Interviewer: Which residue stands out at this site on the DUF559 domain-containing protein from an unclassified Frondihabitans?

Designer: A helical tryptophan, offering both a broad ring and a hydrogen-bond donor. The structures here are models, so every effect on binding is a prediction rather than a measurement.

Interviewer: The target sequence is MHAVKHLPFEEAVAVLDWACHTRRLDEVDLHRLCARLPKPLRRIAEWVDRDCESVLESIVRTRLRLLGYEVVSQVPVDTVRSIDLVVDGVLGLELDGRAYHESSFESDREKDLAIVLEGRSAMRVSYGMVRRDWPRVEQGIAAAVAMHRGHRRASGMPERHRRLQTP

The starting antibody Fv is VH: QVQLQQSGAELARPGASVKLSCKATGYDFEIYAIQWVKQRPGQGMEWIGAITPEFDQTRYTQKFKGKATLTADKSSSTAFMQLRSLASEDSAVYYCARMTFSNHGLGFKYWGQGTTLTVSS VL: QAVVTQESALTTSPGETVTLTCRSSTGAIGEDHFANWVQEKPDHLFTGLIGGGGTRLPGVPARFSGSLIGDKAALTITGAQTEDEAIYFCALKDGLHYVFGGGTKLTVL

Computed backbone of the complex, before any changes:
């Protein structure tokens, strides 16, 4: 993997995520490859997540982890849908890819509603937003996380979670 | 093997400033945040702040804003904490720590040996 | 800022299971607090045991586990050993910041 040595870190993680996700590398292969990398890069396996389903997910996840957020990918929200990234447990972050997509306006809104019904904030970010204005995307994520925590403190108990779970 | 080597003990006068160091080896210094923690004798620990060297991004607990300044030198793989306007309550052991990932969770796995600061009044 | 409270001291015996707990002044500790557990042995020898999500950090013995019990975070040592005598700190995530507890001194007799 000559390309991994010459990429920005987030792109190197994305290449390895894709290789693991598509089963071109297993865990043994990944560690074997990483042992051959230059010394600073040998621990990149710690950043790899075979559950990341796109390059955009990999890049955003890596950036948020570098900033200190807890990030989990592909978190189930119901029997058939998964949240692309959950940030600090409180924000469901949906990432729209660069290519043509067939999802409808209604499908996206139904998913956002499902995220909120589980007690999380929802935010949708496009590939273009990430490429052109990452600082603004980062500020929005920080604000969404802070606002959610402010709501929890003001109410004491998470009443909104209880109401969502108790008809 | 991840190691965090901190600078030696410091003795300072009230009102002075001190700069503590944390040299990192065994990993890519730029991609892991360095955390700073204060421990006073017989007391718990206080999280001071962190720096992410890749972005030169810092964050501080409110109590330490204006007291502590975190910097990093990528070429030497060394993180620094400057403490200003020293007072007796700044006498403590200061640790640097590195987060690590396990099953996609962050943890304070690796710690430096600590630097003892004594502010004599 | 939240106050994180731990038992000041606990005593156990080799082979016993002991549970240390961690409370927050701001309410129940949930998965979104990402409770961490850190061990301090004599001469300021610190190591992390449990990271966010209750995950055991690399190289940590299987007898250590992290969980949420009721409104609290918990560290359970299943089959305590004499070398587990130490001070244990809980840390809770609040945004990009952490708040540490006062520590629990565990004695193993």
């Amino acid at each position: 993997m000559h390309a991994v040595k010459h990429l920005p870190f987030e792109e190197a993680v994305a290449v390895l995520d894709w290789a693991c996700h598509t089963r071109r590398l297993d865990e043994v292969d990944l560690h074997r490859l990483c042992a051959r990398l230059p010394k600073p890069l040998r621990r990149i396996a710690e950043w790899v997540d075979r559950d990341c389903e796109s390059v955009l997910e990999s890049i955003v996840r890596t950036r948020l982890r570098l900033l200190g957020y807890e990030v989990v990918s592909q978190v189930p929200v119901d029997t058939v849908r998964s949240i692309d990234l959950v940030v600090d447990g409180v924000l469901g972050l949906e990432l729209d890819g660069r290519a043509y997509h067939e999802s409808s306006f209604e499908s996206d809104r139904e998913k956002d509603l499902a995220i909120v019904l589980e007690g999380r904030s929802a935010m949708r970010v496009s590939y273009g937003m990430v490429r052109r204005d990452w600082p603004r995307v980062e500020q929005g994520i920080a604000a969404a996380v802070a606002m959610h925590r402010g709501h929890r403190r003001a109410s004491g108990m998470p009443e909104r979670h209880r109401r969502l779970q108790t008809p | 093997q991840v190691q965090l080597q901190q600078s030696g003990a410091e003795l300072a006068r009230p009102g002075a400033s001190v700069k503590l160091s944390c040299k990192a080896t065994g990993y890519d210094f730029e991609i892991y945040a360095i955390q700073w923690v204060k421990q006073r004798p017989g007391q718990g620990m206080e999280w001071i702040g962190a720096i992410t060297p890749e972005f030169d991004q810092t964050r501080y607990t409110q109590k330490f804003k204006g007291k502590a300044t975190l910097t990093a030198d990528k070429s030497s793989s060394t993180a620094f904490m400057q403490l200003r306007s020293l007072a007796s309550e700044d006498s403590a052991v200061y640790y640097c720590a590195r987060m690590t990932f396990s099953n996609h969770g962050l943890g304070f796995k690796y710690w430096g040996q600590g630097t003892t600061l004594t502010v004599s009044s | 800022q939240a106050v994180v409270t731990q038992e000041s001291a606990l005593t156990t015996s080799p082979g016993e299971t002991v549970t240390l707990t961690c409370r927050s002044s701001t309410g129940a500790i949930g998965e979104d607090h990402f409770a961490n557990w850190v061990q301090e042995k004599p001469d300021h020898l610190f190591t992390g045991l449990i990271g966010g999500g209750g995950t055991r950090l690399p190289g940590v013995p299987a007898r250590f586990s992290g969980s949420l019990i009721g409104d609290k975070a918990a560290l359970t040592i299943t089959g305590a050993q004499t070398e587990d005598e130490a001070i244990y700190f809980c840390a809770l995530k609040d945004g990009l910041h952490y708040v540490f507890g006062g520590g629990t001194k565990l004695t193993v007799l």

How do we tell their residues apart?

Designer: Antibody residues carry VH or VL; the rest, like that tryptophan, Trp47, are the target's. Numbering is sequential along each chain. Each mutant is compared with the template, the best design so far.

Interviewer: Take VH I31F with VL L96A. VH Ile31 rests against Phe9, Trp47 and Leu66, and VL Leu96 against Gly68 and Tyr69. What happens?

Designer: Predicted affinity decreases sharply, and the complex cannot be modelled reliably. Phenylalanine may crowd one hydrophobic contact, or alanine may leave the other underfilled.

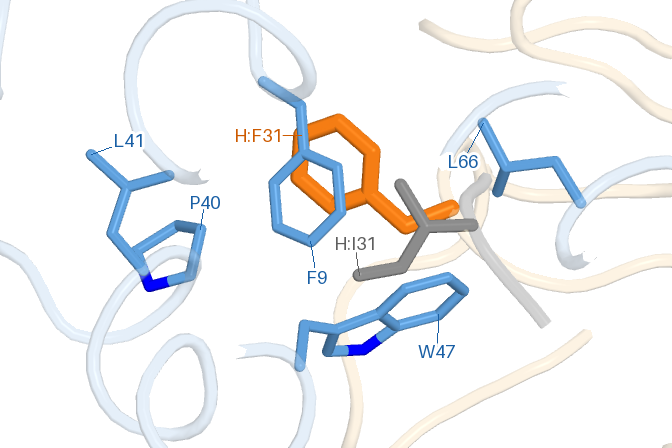
VH I31F near Phe9, Trp47 and Leu66, with the old side chain gray, the new one orange and target residues blue. These views use one predicted model apiece and draw its polar contacts as dashes; the text counts only contacts that most of the models share.

Interviewer: What about VL H33D? That histidine in CDR-L1 has no consistent partner.

Designer: This is a better predicted binder and becomes the template. The aspartate forms a salt bridge with Arg149, so the gain probably comes from adding negative charge beside an arginine-rich helix.

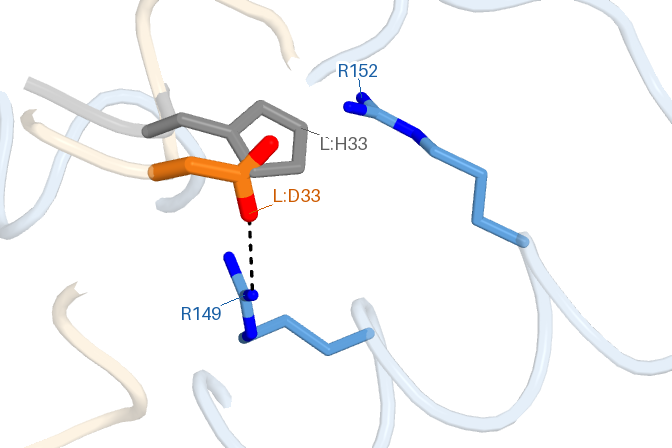
VL H33D beside Arg149 and Arg152.

Interviewer: And VH D28T with VH Q57K? VH Asp28 leans on Pro40, and VH Gln57 on Leu67.

Designer: Predicted affinity is essentially unchanged, so the template stays. Both contacts survive, the threonine adds a hydrogen bond to the Pro40 backbone, and the lysine pairs with Glu138. Exposed polar bonds may gain little over bonds to water.

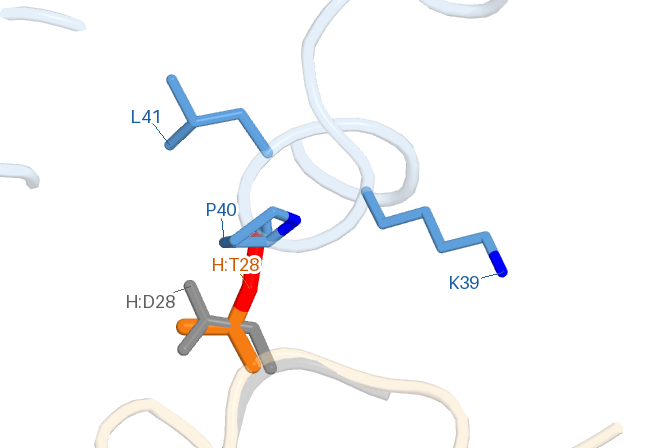
VH D28T near Lys39, Pro40 and Leu41.

Interviewer: How does VL L96I fare, changing only the leucine against Gly68 and Tyr69?

Designer: It is a much poorer predicted binder, with no dependable binding geometry. Isoleucine is just as hydrophobic but branches nearer the backbone, so leucine's shape seems to matter. That also fits the earlier alanine result.

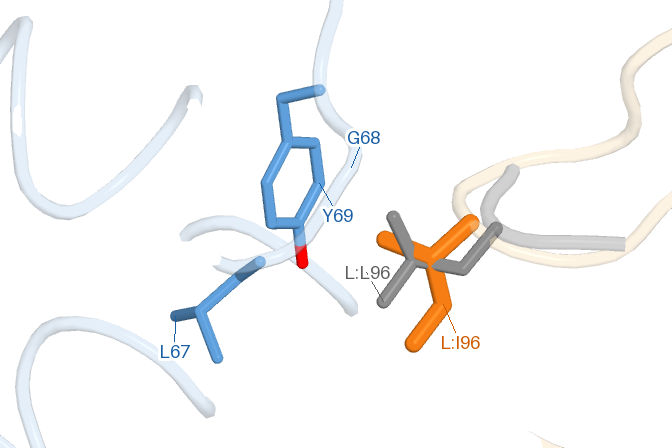
VL L96I beside Leu67, Gly68 and Tyr69.

Interviewer: Now VL K93N. The lysine forms a salt bridge with Asp88, hydrogen-bonds to the Gly68 backbone and lies along Glu70.

Designer: Predicted affinity decreases steeply, and the antibody's placement becomes uncertain. Asparagine is short and neutral, and probably cannot replace a positive charge reaching between acidic residues.

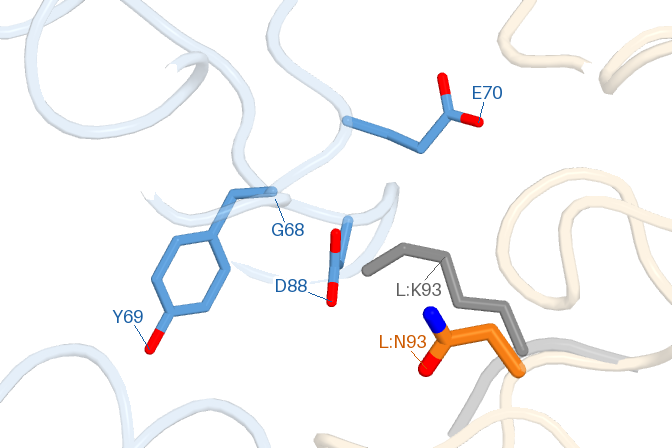
VL K93N, overlaid on the template's pose, near Gly68, Glu70 and Asp88.

Interviewer: Suppose VL K93L replaces that same lysine, alongside VL E31L, where the glutamate only grazes His161?

Designer: The result is a far poorer predicted binder, without a trustworthy model of the complex. VL E31L could contribute, but the asparagine result suggests that losing the lysine is enough. Leucine offers neither charge nor a side-chain hydrogen bond.

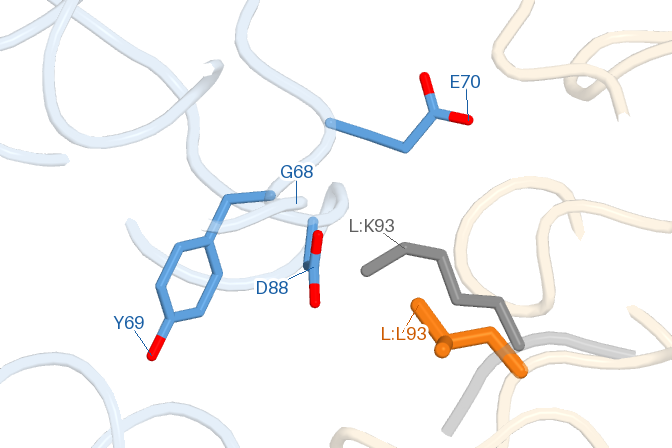
VL K93L, overlaid on the template's pose, near Gly68, Glu70 and Asp88.

Interviewer: Consider VH H104R, VH L106K and VL G95K. VH His104 brushes Glu70 and Val72, and VL Gly95 brushes Asp88. VH Leu106 covers Gly68 and Glu70, its backbone hydrogen-bonding to the latter.

Designer: Predicted affinity decreases greatly, and no convincing arrangement emerges. Positive charges look suited to this acidic patch, but these long side chains may not fit, or the leucine's packing may be missed. No single mutation can be blamed.

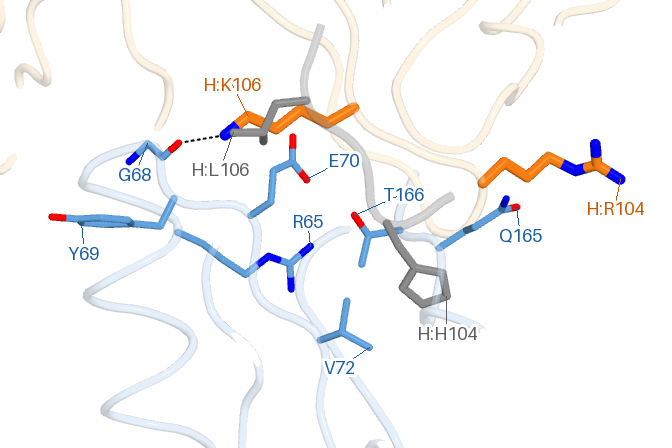
VH L106K and VH H104R around Arg65, Gly68, Glu70 and Val72.

Interviewer: What of VH D28T, VH P53L and VH F101H? VH Asp28 touches Pro40, VH Pro53 has no regular contact, and VH Phe101 lies against Trp47 and Arg65.

Designer: Predicted affinity increases, and all three enter the template. The threonine again bonds to the Pro40 backbone, the leucine finds no partner, and the histidine keeps the phenylalanine's contacts. VH Asn103 gains a hydrogen bond to the Val48 backbone, while CDR-H2 trades contacts around Leu66 and Leu67. A smaller, polar ring may let CDR-H3 settle better, though the credit cannot be divided.

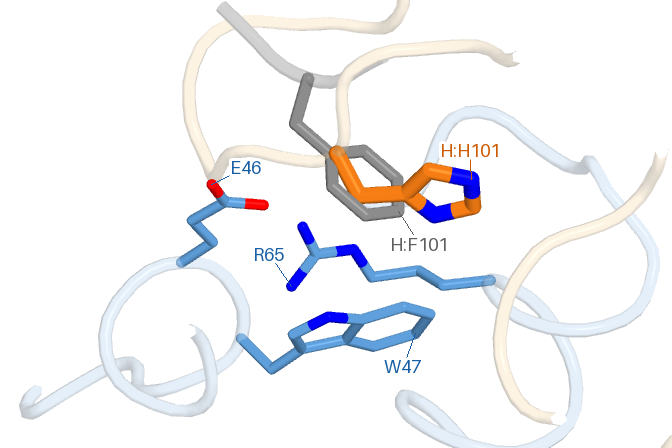
VH F101H beside Glu46, Trp47 and Arg65.

Interviewer: Then VH I31P with VL F34E? VH Ile31 now contacts Phe9, and VL Phe34 sits over Glu70 and Asp88.

Designer: That makes a much poorer predicted binder, whose docking is unresolved. Glutamate would probably be repelled by those acids, and proline may distort CDR-H1. Either could be responsible.

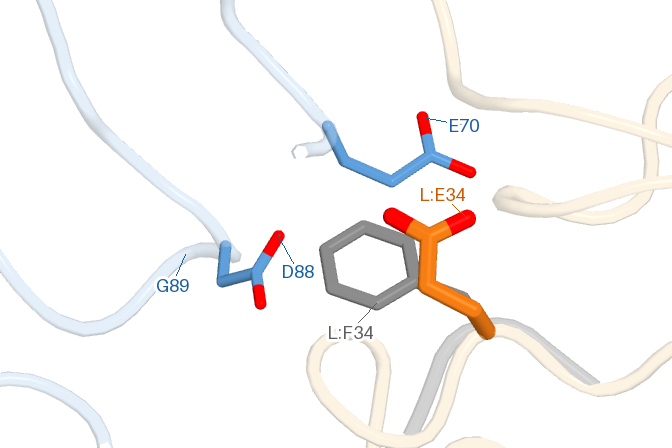
VL F34E, overlaid on the template's pose, near Glu70, Asp88 and Gly89.

Interviewer: How about the reversions VH T28D and VH H101F, plus VH N103D? The threonine bonds to Pro40, the histidine meets Trp47 and Arg65, and the asparagine bonds to Arg65 and the Val48 backbone.

Designer: Predicted affinity decreases. VH Asp28 keeps the packing but loses the hydrogen bond, VH Phe101 keeps the ring contacts, and VH Asp103 has no lasting partner. The lost bonds may explain it, since aspartate cannot donate them as threonine and asparagine do.

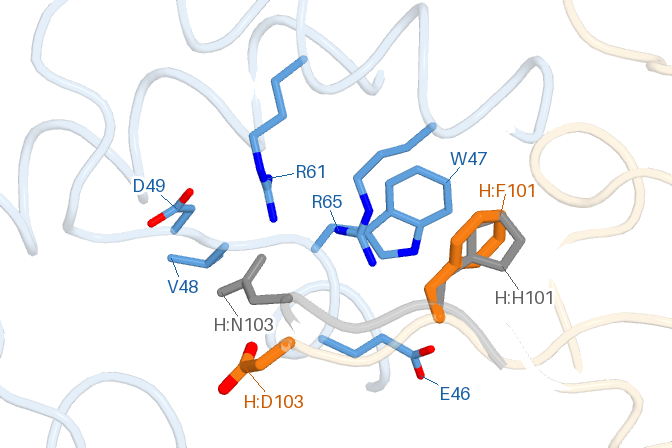
VH H101F and VH N103D near Trp47, Val48 and Arg65.

Interviewer: And VH Y110Q, where the tyrosine just skims Arg43?

Designer: Predicted affinity holds about level, and the tyrosine stays. Glutamine makes no persistent contact, and VL Asp94 loses some packing against Arg149. The position appears peripheral.

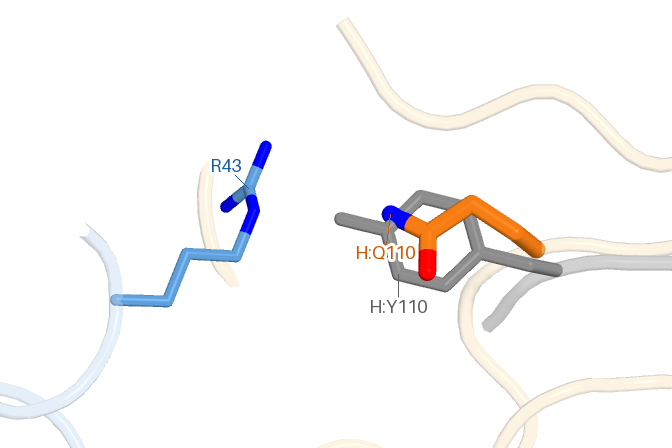
VH Y110Q near Arg43.

Interviewer: What do VH F55L and VL F34R do? VH Phe55 touches Arg63, Leu66 and Leu67, while VL Phe34 covers Glu70 and Asp88.

Designer: They give a better predicted binder, and both are carried forward. The leucine retains Leu66 and Leu67, and the arginine forms a salt bridge with Glu70 while still touching Asp88. The antibody shifts: VH Ser102 gains Arg65 and a bond to the Val71 backbone, and VL Thr26 bonds to Arg153, though some VH contacts go. Matching the acidic patch's charge plausibly helps, but neither mutation appears alone.

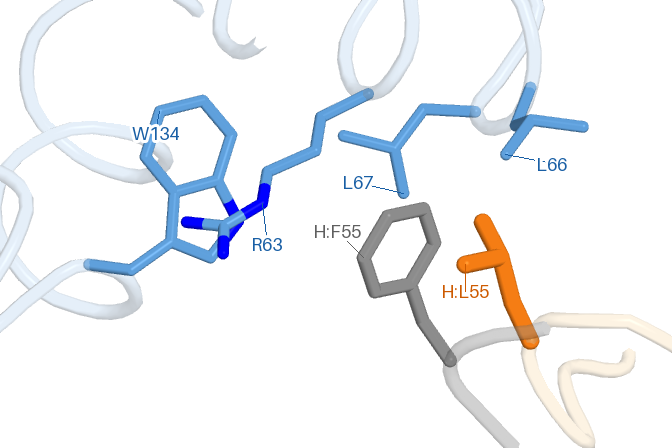
VH F55L near Arg63, Leu66, Leu67 and Trp134.

Interviewer: Take VH K109E, VL A28P and VL G53K. VH Lys109 has no stable contact, the VL Ala28 backbone bonds to Arg152, and VL Gly53 grazes Gln165.

Designer: This mutant is a poorer predicted binder. The glutamate and proline lack partners, and the lysine only brushes Glu70. The antibody moves, gaining contacts in CDR-H2 but losing those of VH Ser102. Proline may disturb the backbone that meets Arg152, though its effect is not isolated.

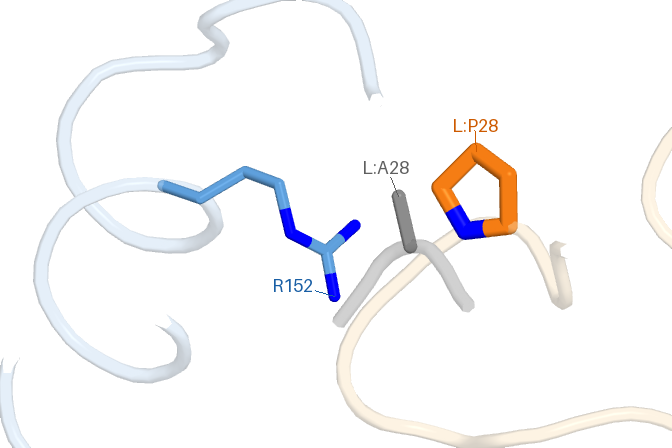
VL A28P near Arg152.

Interviewer: And VL A28P with VH H104G and VL I29L? Besides the alanine's bond, VL Ile29 lightly touches Arg152, and VH His104 now has no regular partner.

Designer: Predicted affinity decreases here. The proline and leucine only skim Arg153, and the glycine skims Glu70 through Val72. Another shift detaches VH Ser102 and brings VH Arg98 near the like-charged Arg43. Both mutants with this proline lose the Arg152 bond, making it a suspect.

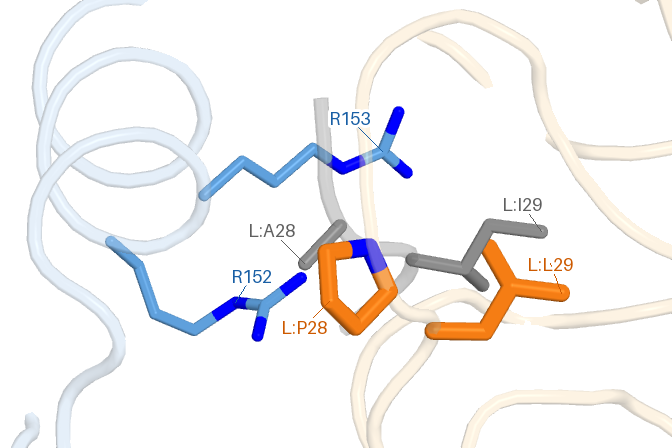
VL A28P and VL I29L near Arg152 and Arg153.

Interviewer: What about VH H101Q, VH S102V and VL R34Y? The histidine contacts Trp47 and Arg65 and bonds to the Glu46 backbone. The serine meets Arg65 and the Val71 backbone, and the arginine pairs with Glu70 beside Asp88.

Designer: Together they make a far poorer predicted binder. Glutamine bonds to Arg65 but leaves Trp47 and Glu46, and valine makes no sustained contact. Tyrosine covers both acids and bonds to the Gly89 backbone, but forms no salt bridge. The new bonds apparently cannot repay the combined losses.

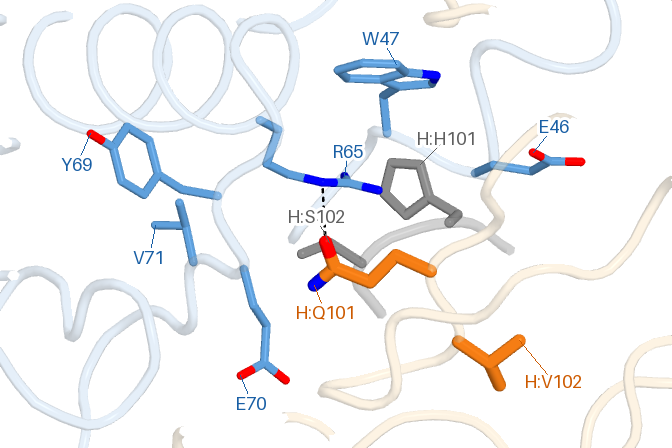
VH H101Q and VH S102V around Glu46, Trp47, Arg65 and Val71.

Interviewer: Which design comes out best overall?

Designer: The template carrying VH D28T, P53L, F55L and F101H with VL H33D and F34R. It is a far better predicted binder than the start, with a confidently modelled interface.

Its sequence is VH: QVQLQQSGAELARPGASVKLSCKATGYTFEIYAIQWVKQRPGQGMEWIGAITLELDQTRYTQKFKGKATLTADKSSSTAFMQLRSLASEDSAVYYCARMTHSNHGLGFKYWGQGTTLTVSS VL: QAVVTQESALTTSPGETVTLTCRSSTGAIGEDDRANWVQEKPDHLFTGLIGGGGTRLPGVPARFSGSLIGDKAALTITGAQTEDEAIYFCALKDGLHYVFGGGTKLTVL

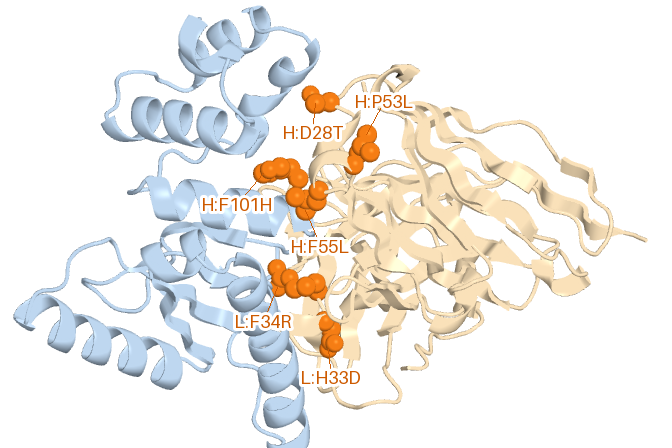
The whole final complex, target pale blue and antibody pale orange, with side chains that differ from the start as orange spheres.

Interviewer: So what does this target want from a binder?

Designer: The predictions favor charge matched to each patch. Arg149, Arg152 and Arg153 suit acids, as at VL Asp32, Asp33 and Asp94. Glu70 and Asp88 suit the long positive side chains of VL Lys93 and, less certainly, VL Arg34.

They also favor closely fitted hydrophobic groups: VL Leu96 against Gly68 and Tyr69, VH Leu106 alongside, VH Leu55 on Leu66 and Leu67, and VH Ile31 on Phe9. Trp47 is met by the rings of VH Tyr32 and VH His101, while small polar groups at VH Thr28, Ser102 and Asn103 reach the target's backbone.

The clearest things to avoid are removing the charge of VL Lys93 and reshaping VL Leu96. On the weaker evidence of combined mutations, the predictions also disfavor proline at VL 28 or VH 31, an acid at VL 34, and crowding extra positive side chains around Glu70.